The target was the probable methylthioribulose-1-phosphate dehydratase from Leishmania infantum.

Target sequence: MSDIFPESHPEHPLNLIPELCRKFYDLGWATGTGGGISIKMGENYYIAPSGVQKERIMPNEIFVLNASQDVVEEPRTEKQLKISECTPLFFNAYRLRGAGACLHTHSANCVLISLLCDREFRISHIEMIKGIINNETKKALGFRDTLVVPIIENTDFEKDLTASMAECMVRYPESCAVLVRRHGMYVWSDTWQKAKGAVECIDYLMGLAIRMRTLGLEWEPKGAK

Starting minibinder sequence: GLKFDYSGNDLSDRELRLFQRVADRIAAEYKDDKEELYRLLVKAKRKFGVKLSDEAIRRVVDQ

Folding the sequences together gives this model.
């Protein structure tokens, strides 16, 4: 169960989402208007607006939704904001995985990896893999386990990904992430801390894999145990 | 697409439409592997919380 915080607390999603969006921006994961973050607290689902500079989002610009995906509180600003187009994809994570958070990155590593792979990104025998949780067993992967991140095809609008992402979640119950070809990645977990850890570890591994490919090193060494 | 009887479900129209689209995508991918299609549809209905019996899923797969 995720903790419930008053609105003044730094971990309240009204405050946390802007903070995390700035961190994503600094990492190059939310430049332009790309990327997005959603966090659940109690019966409320907090979602950033669409089409805005992610590093400038303020607590009064966050939408609050209920479990039925209805907006129950509009942003407390005079600006005319629209909710993130990622909303249906965040709710896939909430409904199909029981997630407490879902994070969307536009890291360039996602684009490159999605071009190097067909249906799945696969890598093993790297220590950072241990920072990723098997979404089915809820246990961390081991050093020799293969991380598998499925890849789905991009669409003109993110909301049109809803069915393919949901299908992917059914087919890959162990995965906490999905890559979207030439686009980015969605990562989910039981808590925002675990989701953030997972996106950081997977992005590290993708960046490493790209460099390993340049050096002729294998992502999945044969015969290794 | 696949024809399911959704009578008795508490899910919203939005949720049932999403399930239907997912089921149709799975069916298109696995049309030549009916056992895997069945297994994935049972998994999907359980994840979505759709009230469909395993037998109803089997009947639809066998069409």
């Amino acid at each position: 169960m995720s903790d419930i915080f008053p609105e003044s607390h730094p971990e309240h999603p009204l405050n946390l989402i802007p903070e995390l969006c700035r961190k994503f921006y600094d990492l190059g994961w939310a430049t332009g208007t790309g990327g997005g973050i959603s966090i659940k607290m109690g019966e409320n689902y907090y979602i950033a607006p669409s089409g805005v500079q992610k590093e400038r989002i303020m607590p009064n610009e966050i939408f609050v939704l209920n479990a039925s995906q209805d907006v129950v509180e509009e942003p407390r600003t005079e600006k005319q904001l629209k909710i993130s187009e990622c909303t249906p994809l965040f709710f896939n994570a909430y409904r199909l995985r029981g997630a407490g958070a879902c994070l969307h990155t536009h890291s360039a590593n996602c684009v490159l990896i999605s071009l190097l792979c067909d249906r799945e990104f696969r890598i093993s025998h790297i220590e950072m893999i241990k920072g990723i949780i098997n979404n089915e067993t809820k246990k961390a992967l081991g050093f020799r386990d293969t991380l598998v991140v499925p890849i789905i095809e991009n669409t003109d609008f993110e909301k049109d990904l809803t069915a393919s992402m949901a299908e992917c979640m059914v087919r890959y119950p162990e995965s906490c992430a999905v890559l979207v070809r030439r686009h980015g990645m969605y990562v989910w977990s039981d808590t925002w801390q675990k989701a953030k850890g997972a996106v950081e570890c997977i992005d590290y591994l993708m960046g490493l894999a790209i460099r390993m490919r340049t050096l002729g090193l294998e992502w999945e060494p044969k015969g290794a145990k | 697409g696949l024809k399911f009887d959704y009578s008795g479900n508490d899910l919203s129209d939005r949720e049932l439409r999403l399930f239907q689209r997912v089921a149709d995508r799975i069916a298109a991918e696995y049309k030549d592997d009916k056992e895997e299609l069945y297994r994935l549809l049972v998994k999907a209905k359980r994840k979505f919380g759709v009230k469909l019996s395993d037998e109803a899923i089997r009947r639809v797969v066998d069409q």

Every structure and binding effect described here was predicted by computation rather than measured.

## Round 1: L18→G + E29→D

On the binder's first helix, L18 rested against target T162 and A163, and E29 formed a salt bridge with target R119. With L18→G + E29→D, the binder was predicted to bind far more loosely than the starting design, which remained the running best.

No reliable pose emerged. Glycine removes a hydrophobic side chain and tends to destabilize helices, a plausible cause, although this round did not separate the replacements.

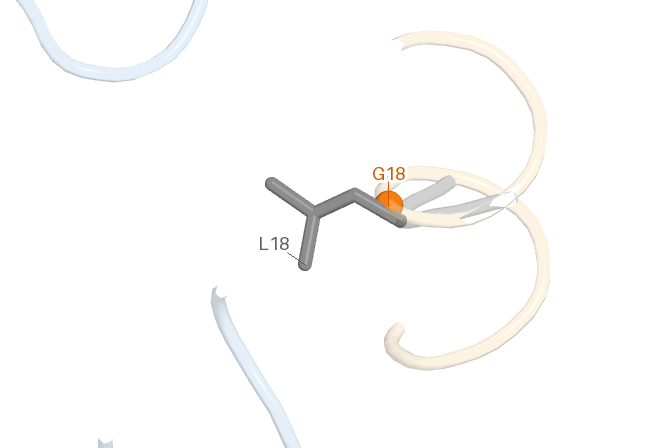
L18→G, with the old binder overlaid on the new pose, the old side chain gray and the new one orange; target residues, blue in other close-ups, are too distant to draw. Dashes in these pictures mark polar contacts in a single prediction; the discussion ignores those that don't recur across predictions.

## Round 2: D13→E + K43→R

Binder D13 had no lasting contact with the target, while K43, on the second helix, lay against target V170. The calculations made D13→E + K43→R a probable large improvement, and the variant became the running best.

E13 also found no steady partner. R43 kept the contact with target V170, hydrogen-bonded to its backbone and reached target P173. Arginine's longer reach and guanidinium group offer the likelier explanation, though neither replacement was tested alone.

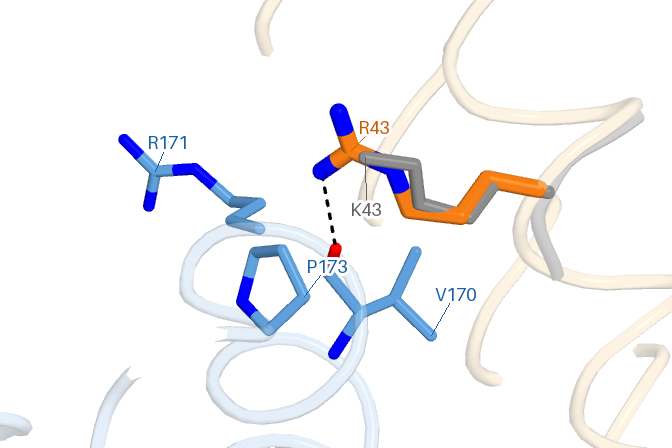
K43→R beside target V170, R171 and P173.

## Round 3: L18→F + R43→M

Binder L18 sat against target T162, A163 and A166, while R43 engaged target V170 and P173. Our calculations indicated that L18→F + R43→M strongly disfavored complex formation, and the pair was dropped.

The binder could not be placed with confidence. Phenylalanine may have been too bulky, and methionine cannot donate arginine's hydrogen bond; either could have been responsible.

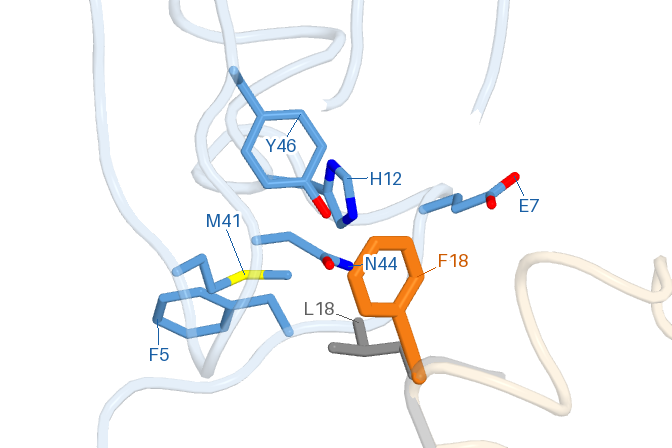
L18→F, with the old binder overlaid on the new pose, near target F5, E7, H12, M41, N44 and Y46.

## Round 4: I26→Y

I26, on the binder's first helix, leaned on target E167. Where I26→Y was made, predicted affinity fell sharply, so isoleucine stayed.

The resulting pose was too uncertain to interpret. A large aromatic ring probably did not fit where the smaller aliphatic side chain had met the target.

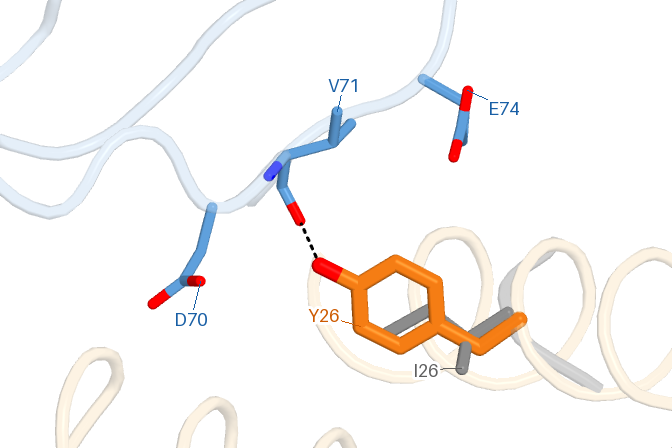
I26→Y, with the old binder overlaid on the new pose, near target D70, V71 and E74.

## Round 5: Y30→I + F48→Y

Binder Y30 hydrogen-bonded to target R171, and F48, on the second helix, touched target L96. With Y30→I + F48→Y, modelled binding was much looser, and neither replacement was kept.

No dependable arrangement was found. Isoleucine lacks tyrosine's hydrogen-bonding group, while the added hydroxyl at position 48 may have suited a hydrophobic contact poorly. Their shares of the loss remained unresolved.

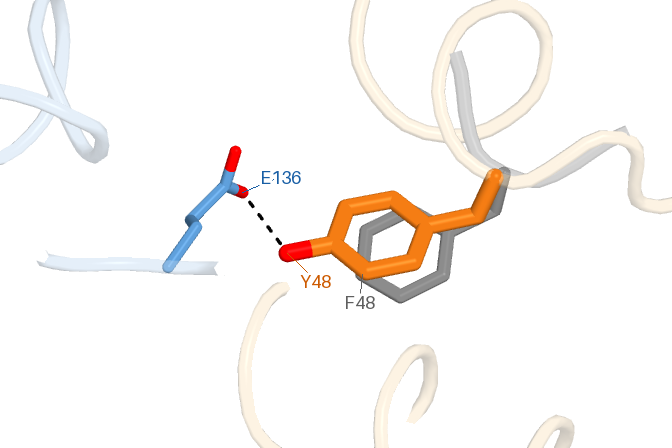
F48→Y, with the old binder overlaid on the new pose, near target E136.

## Round 6: L18→H + R21→Y

Binder L18 covered target T162, A163 and A166, and R21, a helical turn away, also met A163. L18→H + R21→Y was computed to be a probable severe impairment, leaving the running best unchanged.

The binder's placement was again uncertain. Polar histidine may have been a poor substitute on this alanine-rich patch. Each variant lacking L18 had fared badly, suggesting a need for leucine, but each also carried a second replacement.

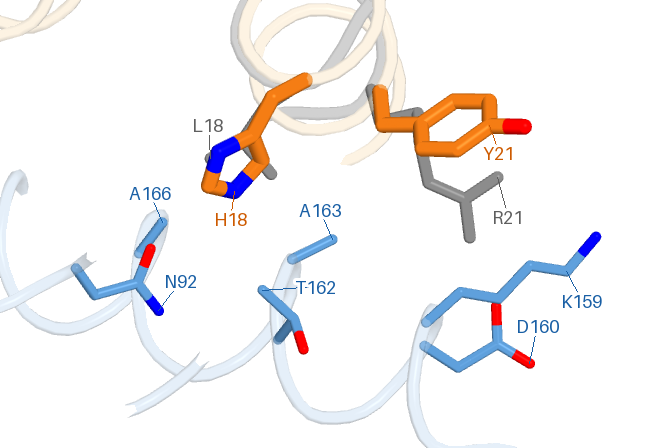
L18→H + R21→Y with target N92, K159, D160, T162, A163 and A166.

## Round 7: I26→L + K47→M

Binder I26 contacted target E167, while K47, on the second helix, only grazed target R95 and L96. Our calculations indicated that I26→L + K47→M strongly favored complex formation, and both entered the running best.

L26 reached target R171 as well as E167, and M47 settled against target L96, R97, M169 and V170. Leucine's shape may have fitted better, and methionine removed a positive charge from a partly hydrophobic patch bordered by arginines. Neither could be credited alone.

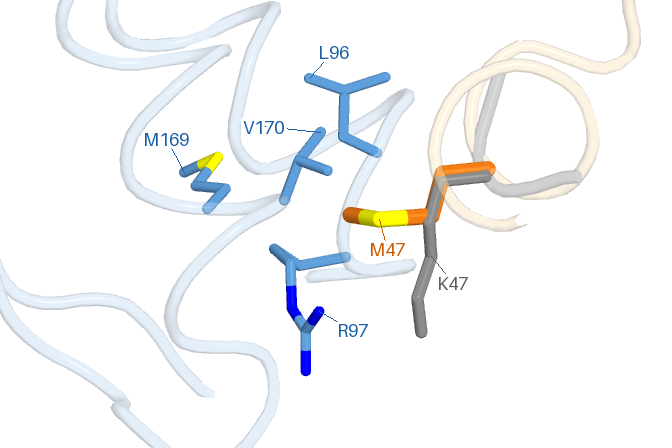
K47→M among target L96, R97, M169 and V170.

## Round 8: M47→E

Binder M47 lay against target L96, R97, M169 and V170. Where M47→E was made, expected affinity slipped slightly, and methionine was retained.

E47 traded that packing for a salt bridge with target R97, while binder V22 gained contact with target A163. The bridge may not quite have repaid the cost of bringing a charge beside hydrophobic residues.

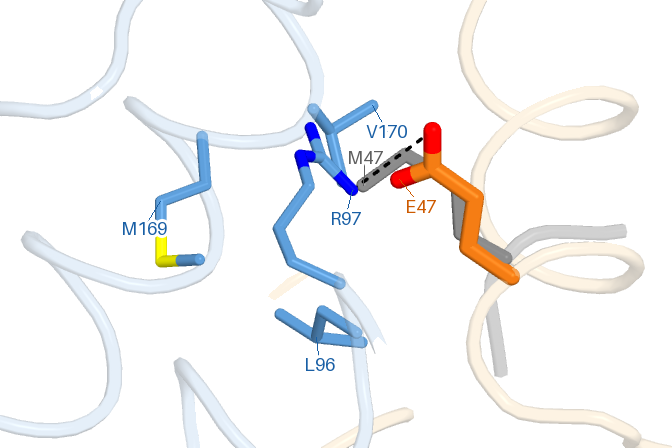
M47→E beside target L96, R97, M169 and V170.

## Round 9: R25→G + E29→D

Binder R25 ran along target A163, S164 and E167, forming a salt bridge with the last, while E29 paired with target R119. With R25→G + E29→D, the binder was predicted to bind much like the running best, which was kept.

G25 scarcely reached target E167, and D29 put a like charge near it. Binder F48 gained a backbone hydrogen bond to target R95. The contacts did not readily explain why the losses cost so little.

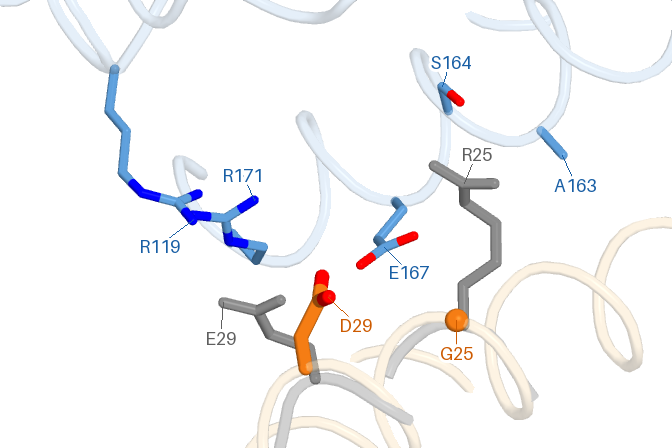
R25→G + E29→D with target R119, A163, S164, E167 and R171.

## Round 10: E29→R

Binder E29 formed a salt bridge with target R119. E29→R emerged from the calculations as a probable slight improvement and was carried forward.

R29 paired instead with target E167 and lay against target R171, while binder L40 gained contact with target V170. Repulsion from the nearby target R119 and R171 may have limited the benefit.

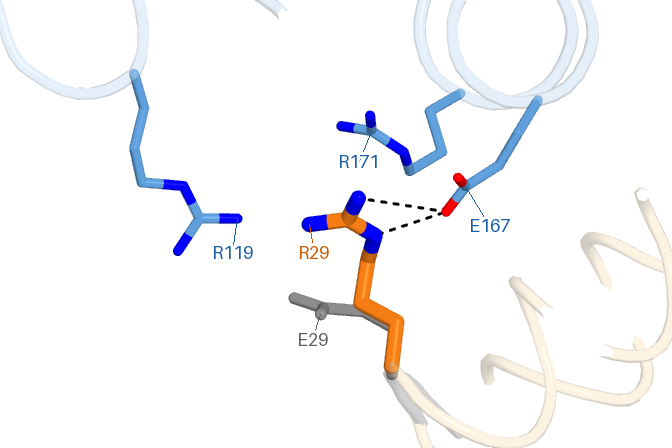
E29→R with target R119, E167 and R171.

## Round 11: R14→H + R29→S

On the binder's first helix, R14 hydrogen-bonded to target Q69 and the backbone of target S68, while R29 engaged target E167 and R171. Our calculations indicated that R14→H + R29→S was roughly neutral toward complex formation, and the running best stood.

H14 only brushed target Q69 and R95, and S29 hardly met target E167. The lost polar contacts may have offered little advantage over contact with water.

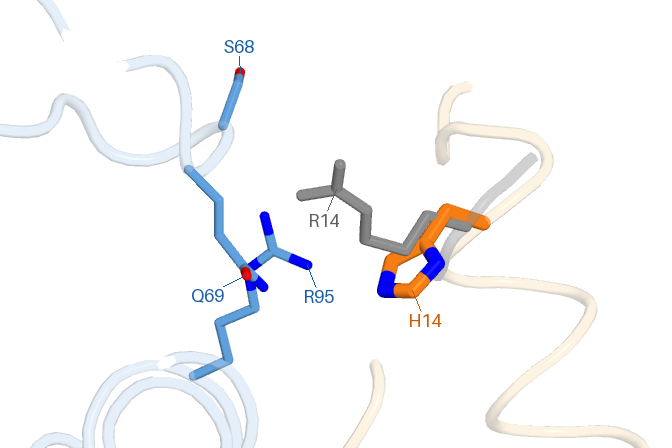
R14→H near target S68, Q69 and R95.

## Round 12: R14→M + R21→Q

Binder R14 made hydrogen bonds with target S68 and Q69, while R21 touched target A163 near the positive charge of target K159. Where R14→M + R21→Q was made, predicted affinity was preserved, and the pair was not adopted.

M14 made only glancing contact with target S68 and Q69. Q21 still met target A163 without the charge conflict, and binder M47 lost contact with target L96. The hydrogen bonds of R14 again appeared dispensable.

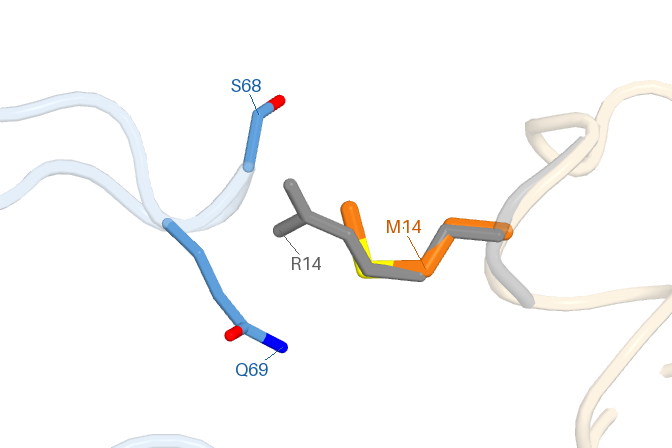
R14→M beside target S68 and Q69.

## Round 13: E15→T + R21→Q

E15, on the binder's first helix, formed a salt bridge with target R95, and R21 rested on target A163. E15→T + R21→Q was a probable wash in the calculations, so the running best stayed.

T15 barely reached target R95, while Q21 stayed on target A163. Binder L40 and M47 lost contact with target V170 and M169, respectively. The salt bridge probably contributed little, unless Q21 offset its loss.

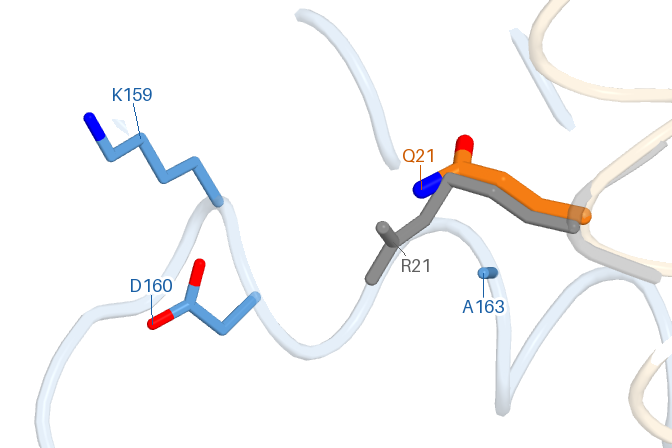
R21→Q with target K159, D160 and A163.

## Round 14: R21→Q

Binder R21 touched target A163 and sat close to target K159. With R21→Q alone, the binder was expected to bind about as tightly as the running best, and arginine remained.

Q21 kept the packing and removed the like-charge pairing. Binder R25 exchanged its bridge to target E167 for a hydrogen bond to the backbone of target D160. The neutral result made it less likely that Q21 had masked losses in the preceding two rounds.

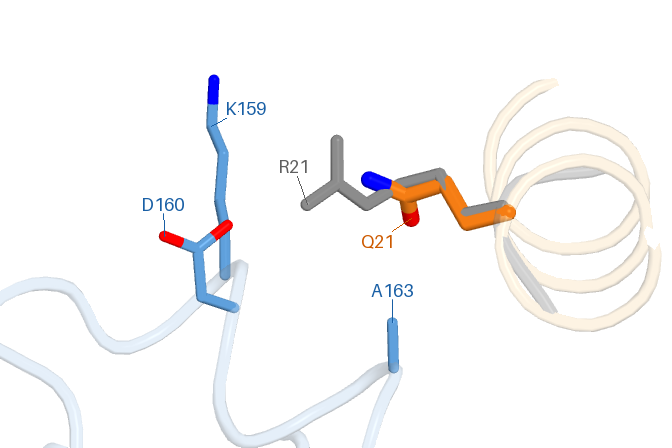
R21→Q on its own, near target K159, D160 and A163.

## Round 15: M47→S

Binder M47 spanned target L96, R97, M169 and V170. Our calculations indicated that M47→S made little difference to complex formation, and it was not carried forward.

S47 only skimmed target R95 and L96. Binder R25 lost its bridge to target E167, and L40 its contact with target V170. Methionine's packing thus seemed unnecessary, suggesting that the gain in round 7 owed more to L26 or to removing lysine.

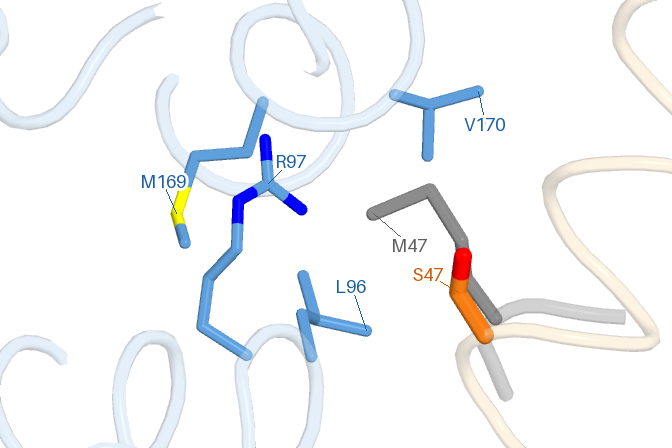
M47→S with target L96, R97, M169 and V170.

## Round 16: R21→E + L26→E

Binder R21 met target A163, and L26 lay against target E167 and R171. Where R21→E + L26→E was made, computed affinity dropped, and both replacements were set aside.

E21 still touched target A163, but E26 pressed a negative charge against target E167. The bridge from binder R25 to that glutamate disappeared, as did the contact of binder L40 with target V170. Repulsion at position 26 was the likelier cause, though it was not isolated.

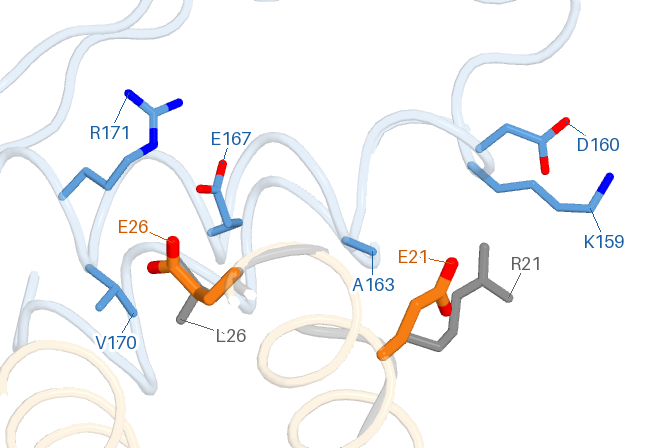
R21→E + L26→E with target K159, D160, A163, E167, V170 and R171.

## The best design and the target's preferences

The highest-ranked variant came from round 10 and carried D13→E + I26→L + E29→R + K43→R + K47→M. It was predicted to bind far better than the starting design.

Final sequence: GLKFDYSGNDLSERELRLFQRVADRLAARYKDDKEELYRLLVRAKRMFGVKLSDEAIRRVVDQ

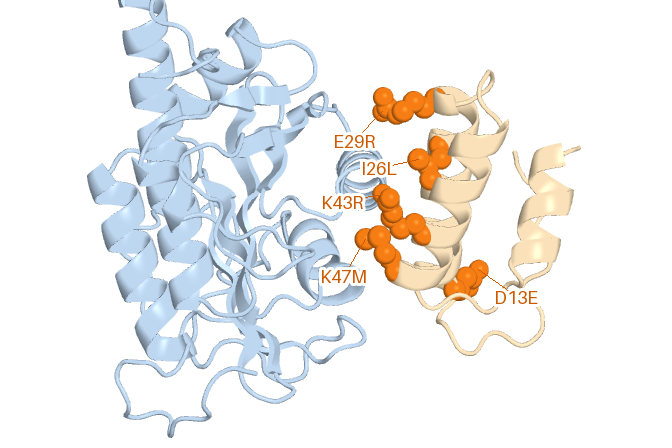
The whole final complex, with the target pale blue, the binder pale orange and the side chains that differ from the start as orange spheres.

The predictions favored a first helix presenting medium-sized aliphatic side chains to the target helix spanning T162 to R171: binder L18 against target T162, A163 and A166, and binder L26 against target E167 and R171. On the second helix, they favored arginine at position 43, reaching the backbone of target V170. Binder V22, Y30, L40, A44 and F48 filled out the packing, although their individual importance was not established.

The surrounding positions were more forgiving. Binder positions 14, 15, 21 and 25 gave up their charges with little predicted cost, and arginine at 29 offered only a slight edge. Position 47 accepted either methionine or serine, so an uncharged side chain seemed to matter more than extensive contact.

The predictions argued against tyrosine at binder position 26 and, mildly, glutamate at 47. On the weaker evidence of paired replacements, they also discouraged glycine or rings at 18, glutamate at 26, methionine at 43, and Y30→I together with F48→Y.